Nanobody design against a bacterial PIN domain-containing protein

The starting design is a 120-residue nanobody (VHH) that sets all three CDR loops against helices and adjoining loops of a bacterial PIN domain-containing protein. All structures and binding effects described here are predicted by computation, and none has been measured in a laboratory.

Target sequence: MSMVDANIILRYLLDDHAELSPKAAEILEQQTVTLPIEAACEVVYVLQKVYTVDRKTIQQQLTDLLNEALVTMNKPDVFLKALEYYSTSSLDFVDTVLCAYHTVEKQEIFTFDNKLNQFIRRADPSADTL

Starting nanobody: QVQLQESGGGLVQPGGSLRLSCAASGSDFGLYHFGWYRQAPGKQREQVATIFTGRLIEYADSVKGRFTISRDNAKNTVYLQMNSLKPEDTAVYYCNARLYGGFALVDESWGQGTQVTVSS

Predicted complex (target, then binder):
């Protein structure tokens, strides 16, 4: 089983490196690879903060990677829900992953972040929050 | 470093169309991210459209469905097709080019701008 890091994904999506971008495309298109959530979080961060890509575009691009089977992930339903929350809120992506775990897998989330607690309560009024 | 020159601006009636061109000179055109920005009198410059290489394209909400950014690597030219123009699209339109290396901006260039005026 092969994994990819954030840079493989970034060079593929941005297609902005003469040598590394074609190699990234070959890797994603010719074999089955796993994108770990840690790398996906870095991809989201870099696209937003370094390249100033808006949240809905980031959501669409990463959703397309999964739908086109260019990557696999351990918990694709959690990841897709996190992207949905990310595109419709001002939360950092990591916080939206926590919200997605709550929604998709019924995980109880403990946080001191009032913004995150308010978001969880709106998404699930029955949730206990701190 | 890349140099940019816009053309194609002008006066057009509401509902009309224009195509802006941005000619780029320099090497490695295919590795640059390009964008169109606009600035109306008394307002801040705002993003209109960005084409990162040809795979990733982004539009401002106000122009989605009406404007199309594209690039022609053979002609080293970026285009902005503007359809269904409205008076609020009146602005100076600027071409922008950015090159990144190692997640840092390495080169950025702006064109001189081309005026688009939408009025009856």
């Amino acid at each position: 089983m092969s994994m990819v890091d954030a840079n493989i994904i970034l060079r593929y999506l941005l297609d902005d490196h003469a040598e590394l971008s074609p190699k990234a495309a070959e890797i994603l298109e010719q074999q089955t690879v796993t994108l770990p959530i840690e790398a996906a979080c870095e991809v989201v961060y870099v696209l937003q903060k370094v390249y100033t890509v808006d949240r809905k575009t980031i959501q669409q691009q990463l959703t397309d990677l999964l739908n086109e089977a260019l990557v696999t992930m351990n918990k694709p339903d959690v990841f897709l829900k996190a992207l949905e929350y990310y595109s419709t809120s001002s939360l950092d992506f990591v916080d939206t992953v926590l919200c997605a775990y709550h929604t998709v897998e019924k995980q109880e989330i403990f946080t001191f972040d009032n913004k995150l607690n308010q978001f969880i309560r709106r998404a699930d009024p029955s949730a206990d929050t701190l | 470093q890349v140099q940019l020159q816009e053309s194609g601006g002008g006066l057009v009636q509401p509902g009309g169309s224009l195509r802006l061109s941005c000619a780029a000179s320099g090497s490695d055109f295919g590795l640059y991210h390009f964008g169109w920005y606009r600035q109306a009198p008394g307002k801040q410059r705002e993003q209109v459209a960005t084409i990162f290489t040809g795979r990733l394209i982004e539009y401002a909400d106000s122009v989605k469905g009406r404007f199309t950014i594209s690039r022609d690597n053979a002609k080293n030219t970026v285009y902005l097709q503007m359809n269904s123009l409205k008076p609020e699209d009146t602005a100076v339109y600027y071409c922008n080019a950015r090159l990144y290396g190692g997640f840092a901006l390495v080169d950025e260039s702006w064109g001189q701008g081309t005026q688009v005026t939408v009025s009856s």

Numbering runs sequentially along each chain and follows no antibody scheme. In CDR1, binder L31 lies against target D16, H17 and A18, while binder H33 hydrogen bonds to target D16 and touches Y51. In CDR2, binder F52, T53 and R55 cover the target stretch from Y12 to D16, with F52 also reaching target V53. Binder L56 and E58 meet target V53, D54, T57 and Q61 between them. In CDR3, binder Y100 rests on target V50 and Y51, and binder F103 on target L10, V46 and Y51. Every edit is to the nanobody, and each variant is compared with the baseline, the best design up to that point.

The first variant is F52->H, replacing the CDR2 ring that lies against target L14 and V53. The result is a predicted loss, with no reliable placement on the target. Histidine is smaller and more polar, so it probably makes a poorer partner for these aliphatic side chains.

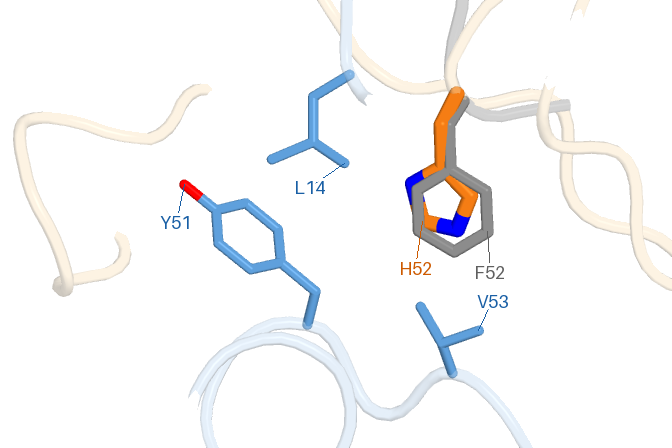
F52->H beside target L14, Y51 and V53, with the old side chain gray, the new one orange and target residues blue. In every panel, a dashed line is a polar contact in that particular model; only those that persist from model to model count as bonds in the text.

Next comes G30->P + F52->L + E58->D + F103->I. Binder G30 grazes target D15, F52 contacts target L14 and V53, E58 hydrogen bonds to the backbone of target D54, and F103 lies on target L10, V46 and Y51. Together the edits give a predicted loss and an uncertain binding position. Removing aromatic surface, shortening the acid or stiffening CDR1 could each contribute.

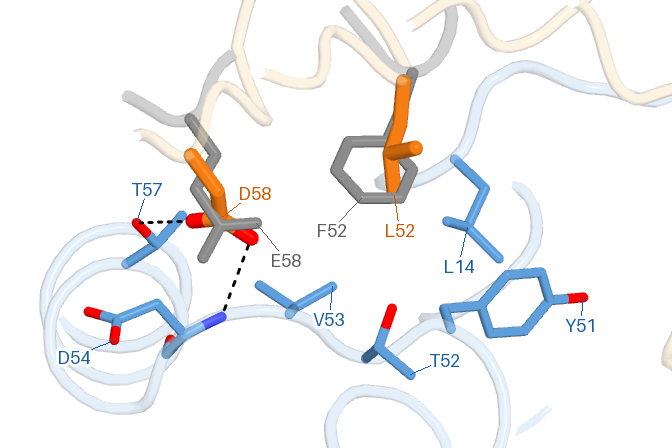
E58->D and F52->L near target L14, Y51, V53 and D54.

G30->A + L31->Y + F52->V + R98->K changes all three loops. Binder L31 covers target D16 to A18 and F52 meets target L14 and V53, whereas G30 and R98 only brush target D15 and T52, respectively. A large predicted loss follows, and the complex cannot be modelled reliably. Tyrosine may crowd the target loop and valine may fall short of its partners, but neither is tested alone.

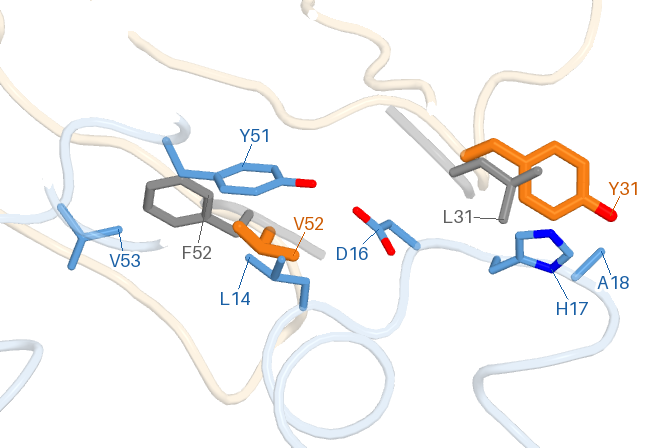
L31->Y and F52->V overlaid on the baseline pose, with target L14, D16, H17, A18 and V53.

In L31->N + L56->V + Y59->K + Y100->F, the outgoing L31 touches target D16 to A18, L56 touches target T57 and Q61, Y59 skims target D54, and Y100 rests on target V50 and Y51. This is a large predicted loss, with no dependable pose. Even phenylalanine at position 100 cannot be judged separately here, so the value of the tyrosine hydroxyl stays open.

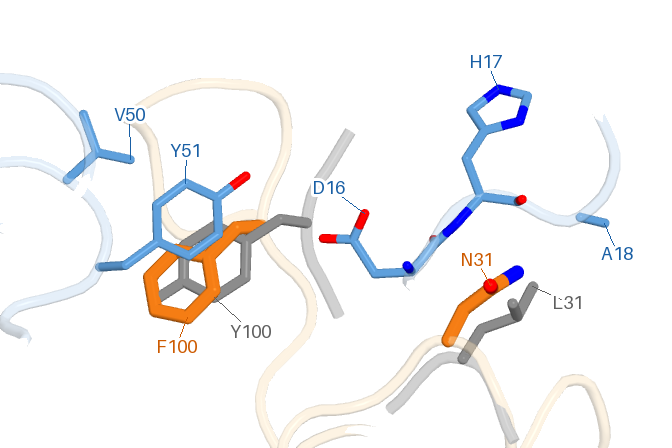
L31->N and Y100->F overlaid on the baseline pose, with target D16, H17, A18, V50 and Y51.

A104->V alters a CDR3 residue that has no consistent contact with the target. It yields a predicted gain and becomes the baseline. The valine only grazes target V50, but other contacts shift: binder E58 now touches and hydrogen bonds to target T57, and binder F103 reaches target N7. Binder L31 leaves target H17, and binder F52 leaves target L14. The branched side chain may steady CDR3, since its own contact seems too light to explain the gain.

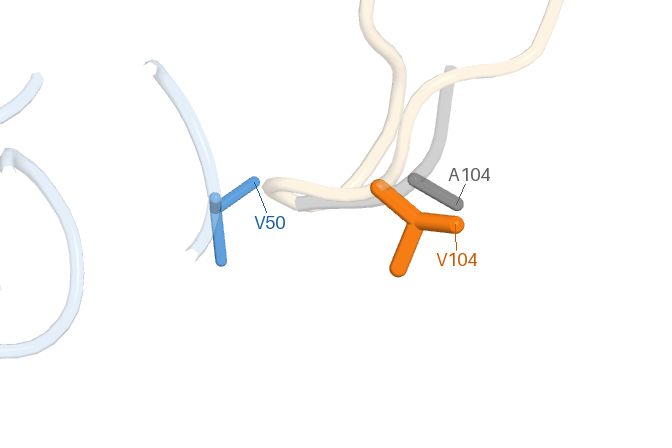
A104->V next to target V50.

Y100->P replaces a tyrosine that, in this baseline, lies on target V50 and Y51 and hydrogen bonds to the V50 backbone. The outcome is a large predicted loss, leaving the nanobody without a clear placement. Proline lacks the ring's reach and restricts the backbone, and either could unsettle CDR3.

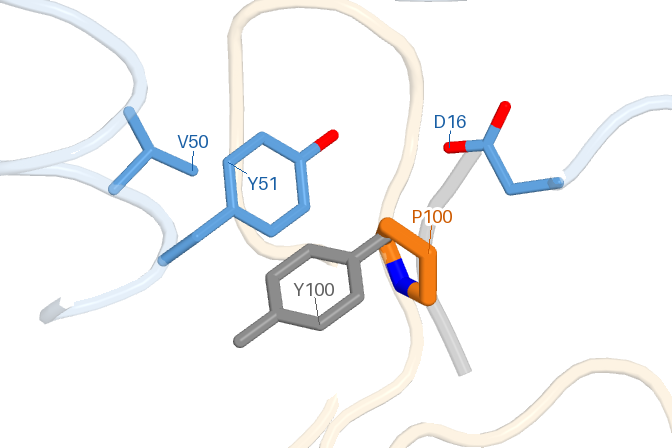
Y100->P with target D16, V50 and Y51.

F52->V + E58->L + Y100->V + F103->G makes four side chains aliphatic or absent. Binder F52 and Y100 share target Y51, E58 hydrogen bonds to target D54 and T57, and F103 spans target N7, L10, R11, L14, V46 and Y51. The set produces a large predicted loss and no trustworthy complex. So much packing and hydrogen bonding is removed together that no single cause stands out.

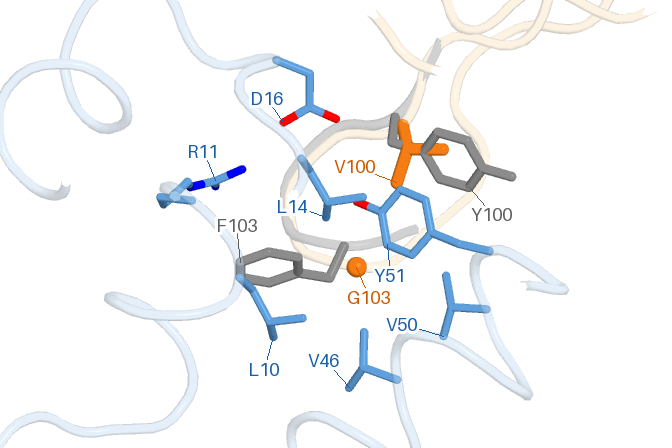
F103->G and Y100->V overlaid on the baseline pose, with target L10, R11, L14, V46, V50 and Y51.

The variant L56->R + E58->D + Y100->D + V104->L acts on both CDR2 and CDR3. Binder L56 contacts target Q61, E58 lies along target V53, D54 and T57, Y100 covers target V50 and Y51, and V104 brushes target V50. It shows a large predicted loss, with the pose unresolved. Aspartate in place of the tyrosine ring is a plausible cause, though the other edits may add to it.

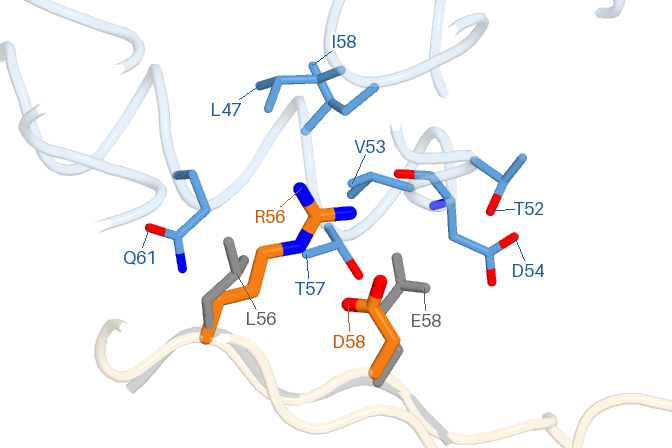
E58->D and L56->R overlaid on the baseline pose, with target V53, D54, T57 and Q61.

Y100->S exchanges the ring on target V50 and Y51 for a short side chain bearing a hydroxyl. A large predicted loss results, and no convincing pose emerges. A hydroxyl so close to the backbone presumably cannot replace the reach and flat surface of tyrosine.

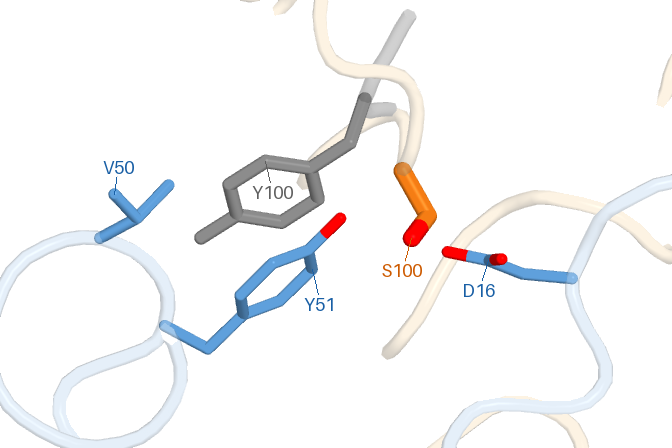
Y100->S overlaid on the baseline pose, with target D16, V50 and Y51.

Y100->R puts a long, positively charged side chain at the same contact with target V50 and Y51. This too is a large predicted loss without a reliable placement. Taken with proline and serine, it suggests that the site needs the shape of an aromatic ring, which length and hydrogen bond donors do not supply.

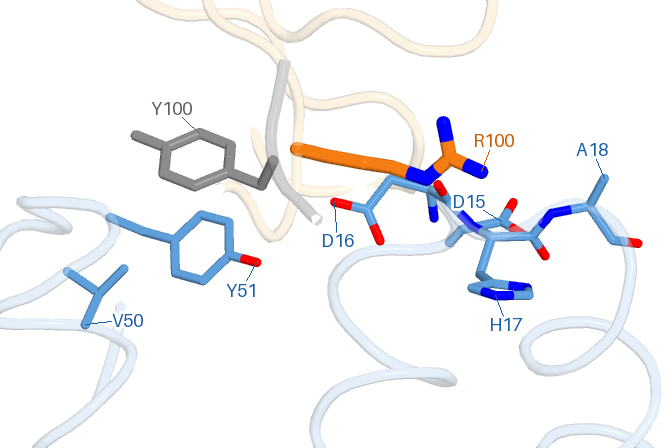
Y100->R overlaid on the baseline pose, with target D15, D16, V50 and Y51.

R55->K + E58->I + Y100->E + G102->Q follows. In this baseline, binder R55 and G102 only skim target Q61 and R11, respectively, while E58 hydrogen bonds to target D54 and T57 and Y100 lies on target V50 and Y51. The combination brings a large predicted loss and an undetermined pose. That fits the other replacements of Y100, although the edits cannot be separated.

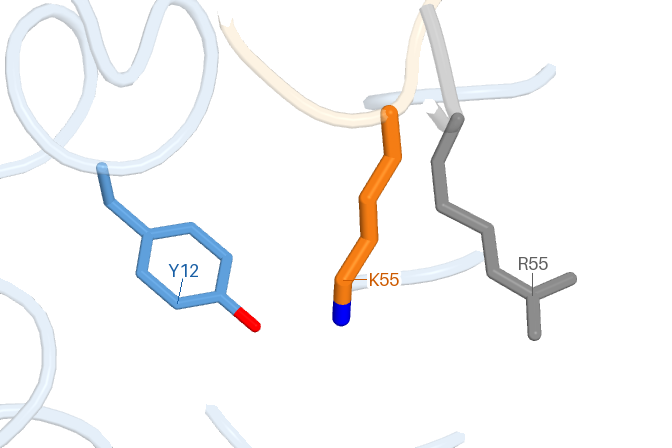
R55->K overlaid on the baseline pose, with target Y12.

G102->L adds a side chain where the CDR3 glycine brushes target R11. The predicted loss is large. Leucine finds no lasting contact, binder F103 comes away from target R11 and L14, and binder H33 also loses target L14. Glycine may permit a loop shape or a close approach that a bulky residue prevents.

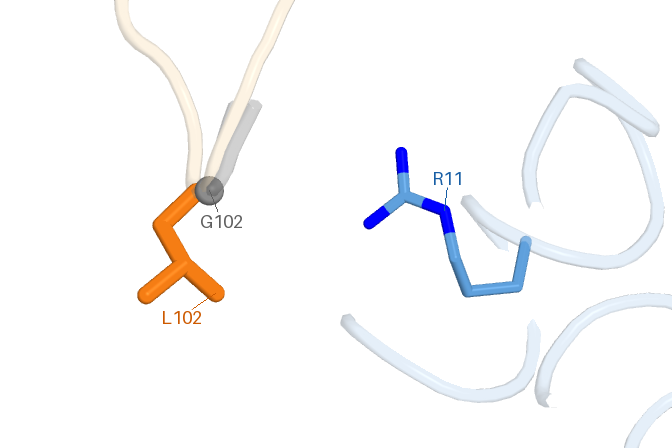
G102->L near target R11.

T53->S removes a methyl group from the CDR2 residue lying against target L14 and D15. It gives a large predicted gain and is carried forward. Serine stays on target L14 and hydrogen bonds to the backbone of target L13. Binder H33 trades its hydrogen bond to target D16 for one to the L14 backbone. Binder L31 and F52 regain target H17 and L14, respectively, while binder F103 loses target L14 and V46. The smaller residue probably lets CDR1 and CDR2 settle closer to the target backbone.

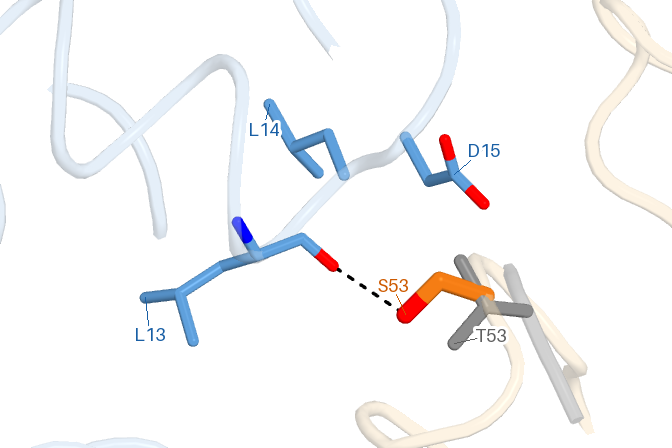
T53->S with target L13, L14 and D15.

R55->Y replaces an arginine that now lies on target Y12 and L13, forms a salt bridge with target E68 and makes a backbone hydrogen bond with target Q61. The variant registers a large predicted loss and cannot be placed with confidence. Tyrosine cannot form the salt bridge, and its rigid ring may fit poorly where the flexible arginine lay.

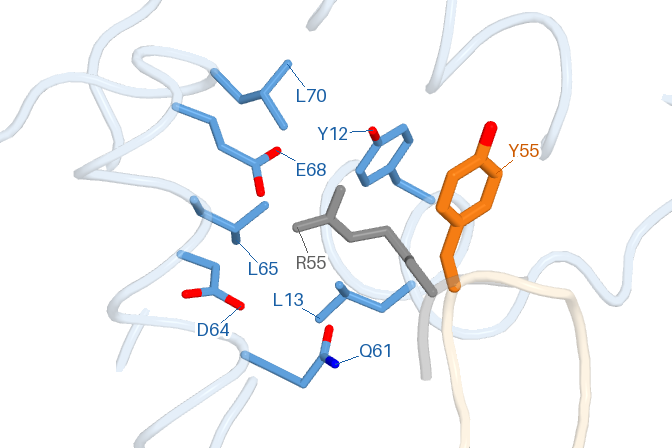
R55->Y overlaid on the baseline pose, with target Y12, L13, Q61 and E68.

L56->Y enlarges the neighboring binder residue, which sits against target L13 and Q61. Here the computation gives a large predicted loss and no settled pose. The space between these target helices may admit leucine but be too tight for a phenol ring.

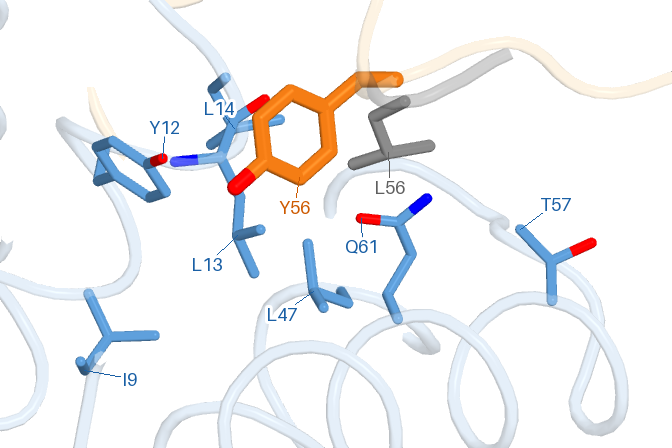
L56->Y overlaid on the baseline pose, with target L13, L47, T57 and Q61.

G54->E + I57->Q + E58->Q + F103->Q introduces polar side chains in CDR2 and CDR3. Binder G54 has no regular target contact, and I57 grazes target T57. Binder E58 hydrogen bonds to target T57 and the D54 backbone, close to the negative charge of D54, and F103 touches target N7, L10, R11 and Y51. The set earns a predicted gain and becomes the baseline. Binder Q58 hydrogen bonds to the backbones of target T52 and D54 and lies on target V53 and T57. Binder Q103 touches target V46, E54 stays out of contact, and Q57 still only grazes target T57. Binder L56 picks up target V53, while binder R55 lets go of target L13. A neutral amide at position 58 plausibly relieves repulsion while keeping hydrogen bonds, but the gain belongs to the whole set.

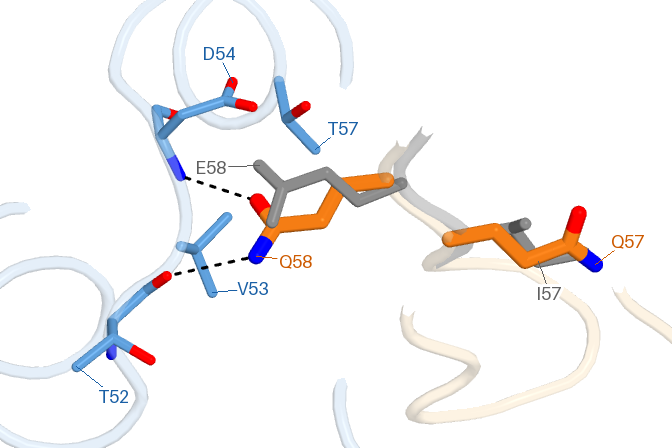
E58->Q and I57->Q with target T52, V53, D54 and T57.

In H33->Y + F52->A + R98->S + Q103->H, binder H33 starts out hydrogen bonded to the target L14 backbone and touching target D16 and Y51. Binder F52 covers target L14, Y51 and V53, R98 brushes target T52, and Q103 meets target V46. The outcome is a large predicted loss with no credible pose. Changing both rings around target L14 and Y51 may disrupt the center of the interface, though no edit is isolated.

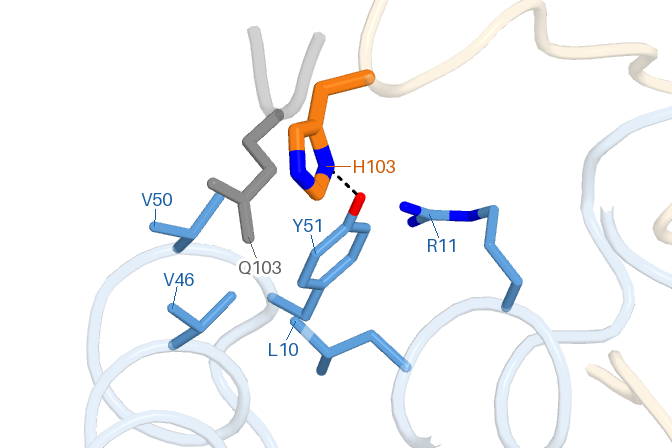
Q103->H with target L10, R11, V46, V50 and Y51.

F52->L puts an aliphatic side chain in place of the ring spanning target L14, Y51 and V53. The change comes out as a predicted loss. Leucine keeps target L14 and Y51 but misses V53. Binder H33 loses both its packing and its hydrogen bond with target L14, and binder L31 loses target A18, although binder R55 gains a hydrogen bond to target Y12. Together with the histidine result, this suggests that the position needs both the size and the nonpolar character of phenylalanine.

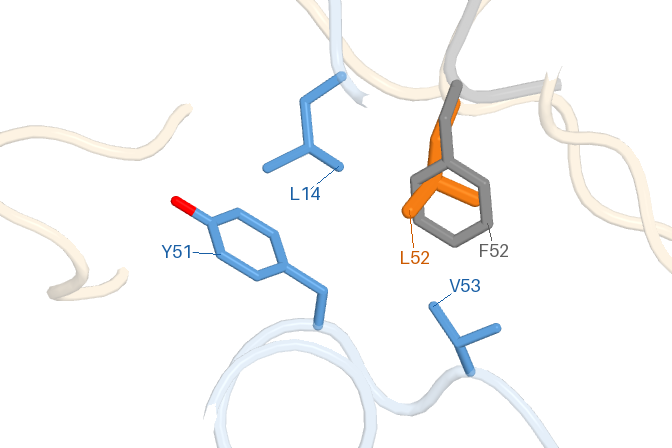
F52->L with target L14, Y51 and V53.

The best design overall carries T53->S + G54->E + I57->Q + E58->Q + F103->Q + A104->V. It shows a large predicted gain over the start, and its interface is modelled with confidence.

Final nanobody: QVQLQESGGGLVQPGGSLRLSCAASGSDFGLYHFGWYRQAPGKQREQVATIFSERLQQYADSVKGRFTISRDNAKNTVYLQMNSLKPEDTAVYYCNARLYGGQVLVDESWGQGTQVTVSS

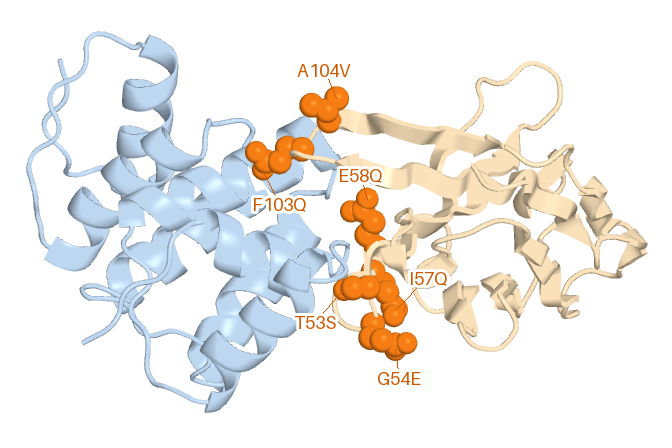
The whole final complex, with the target pale blue, the binder pale orange and side chains that differ from the start as orange spheres.

Against this target, the predictions favor aromatic cover of the patch formed by target L14, V50, Y51 and V53, supplied by binder F52 and Y100. Beside it they favor a small hydroxyl residue at binder position 53, with S53 and H33 hydrogen bonding to the target backbone at L13 and L14. Binder R55 provides a positive charge for target E68, and binder L56 a medium-sized nonpolar side chain against target L13, V53 and Q61. Glycine is preferred to leucine at binder position 102, and valine to alanine at 104. Glutamine appears suitable at binder position 58, near the acidic target D54, and at 103, though both are supported only in combination. Binder L31 and H33 are never edited alone, so their case rests mainly on their contacts. The predictions argue against smaller or more polar residues at binder position 52, nonaromatic residues at 100, tyrosine at 55 or 56, and added bulk at 102.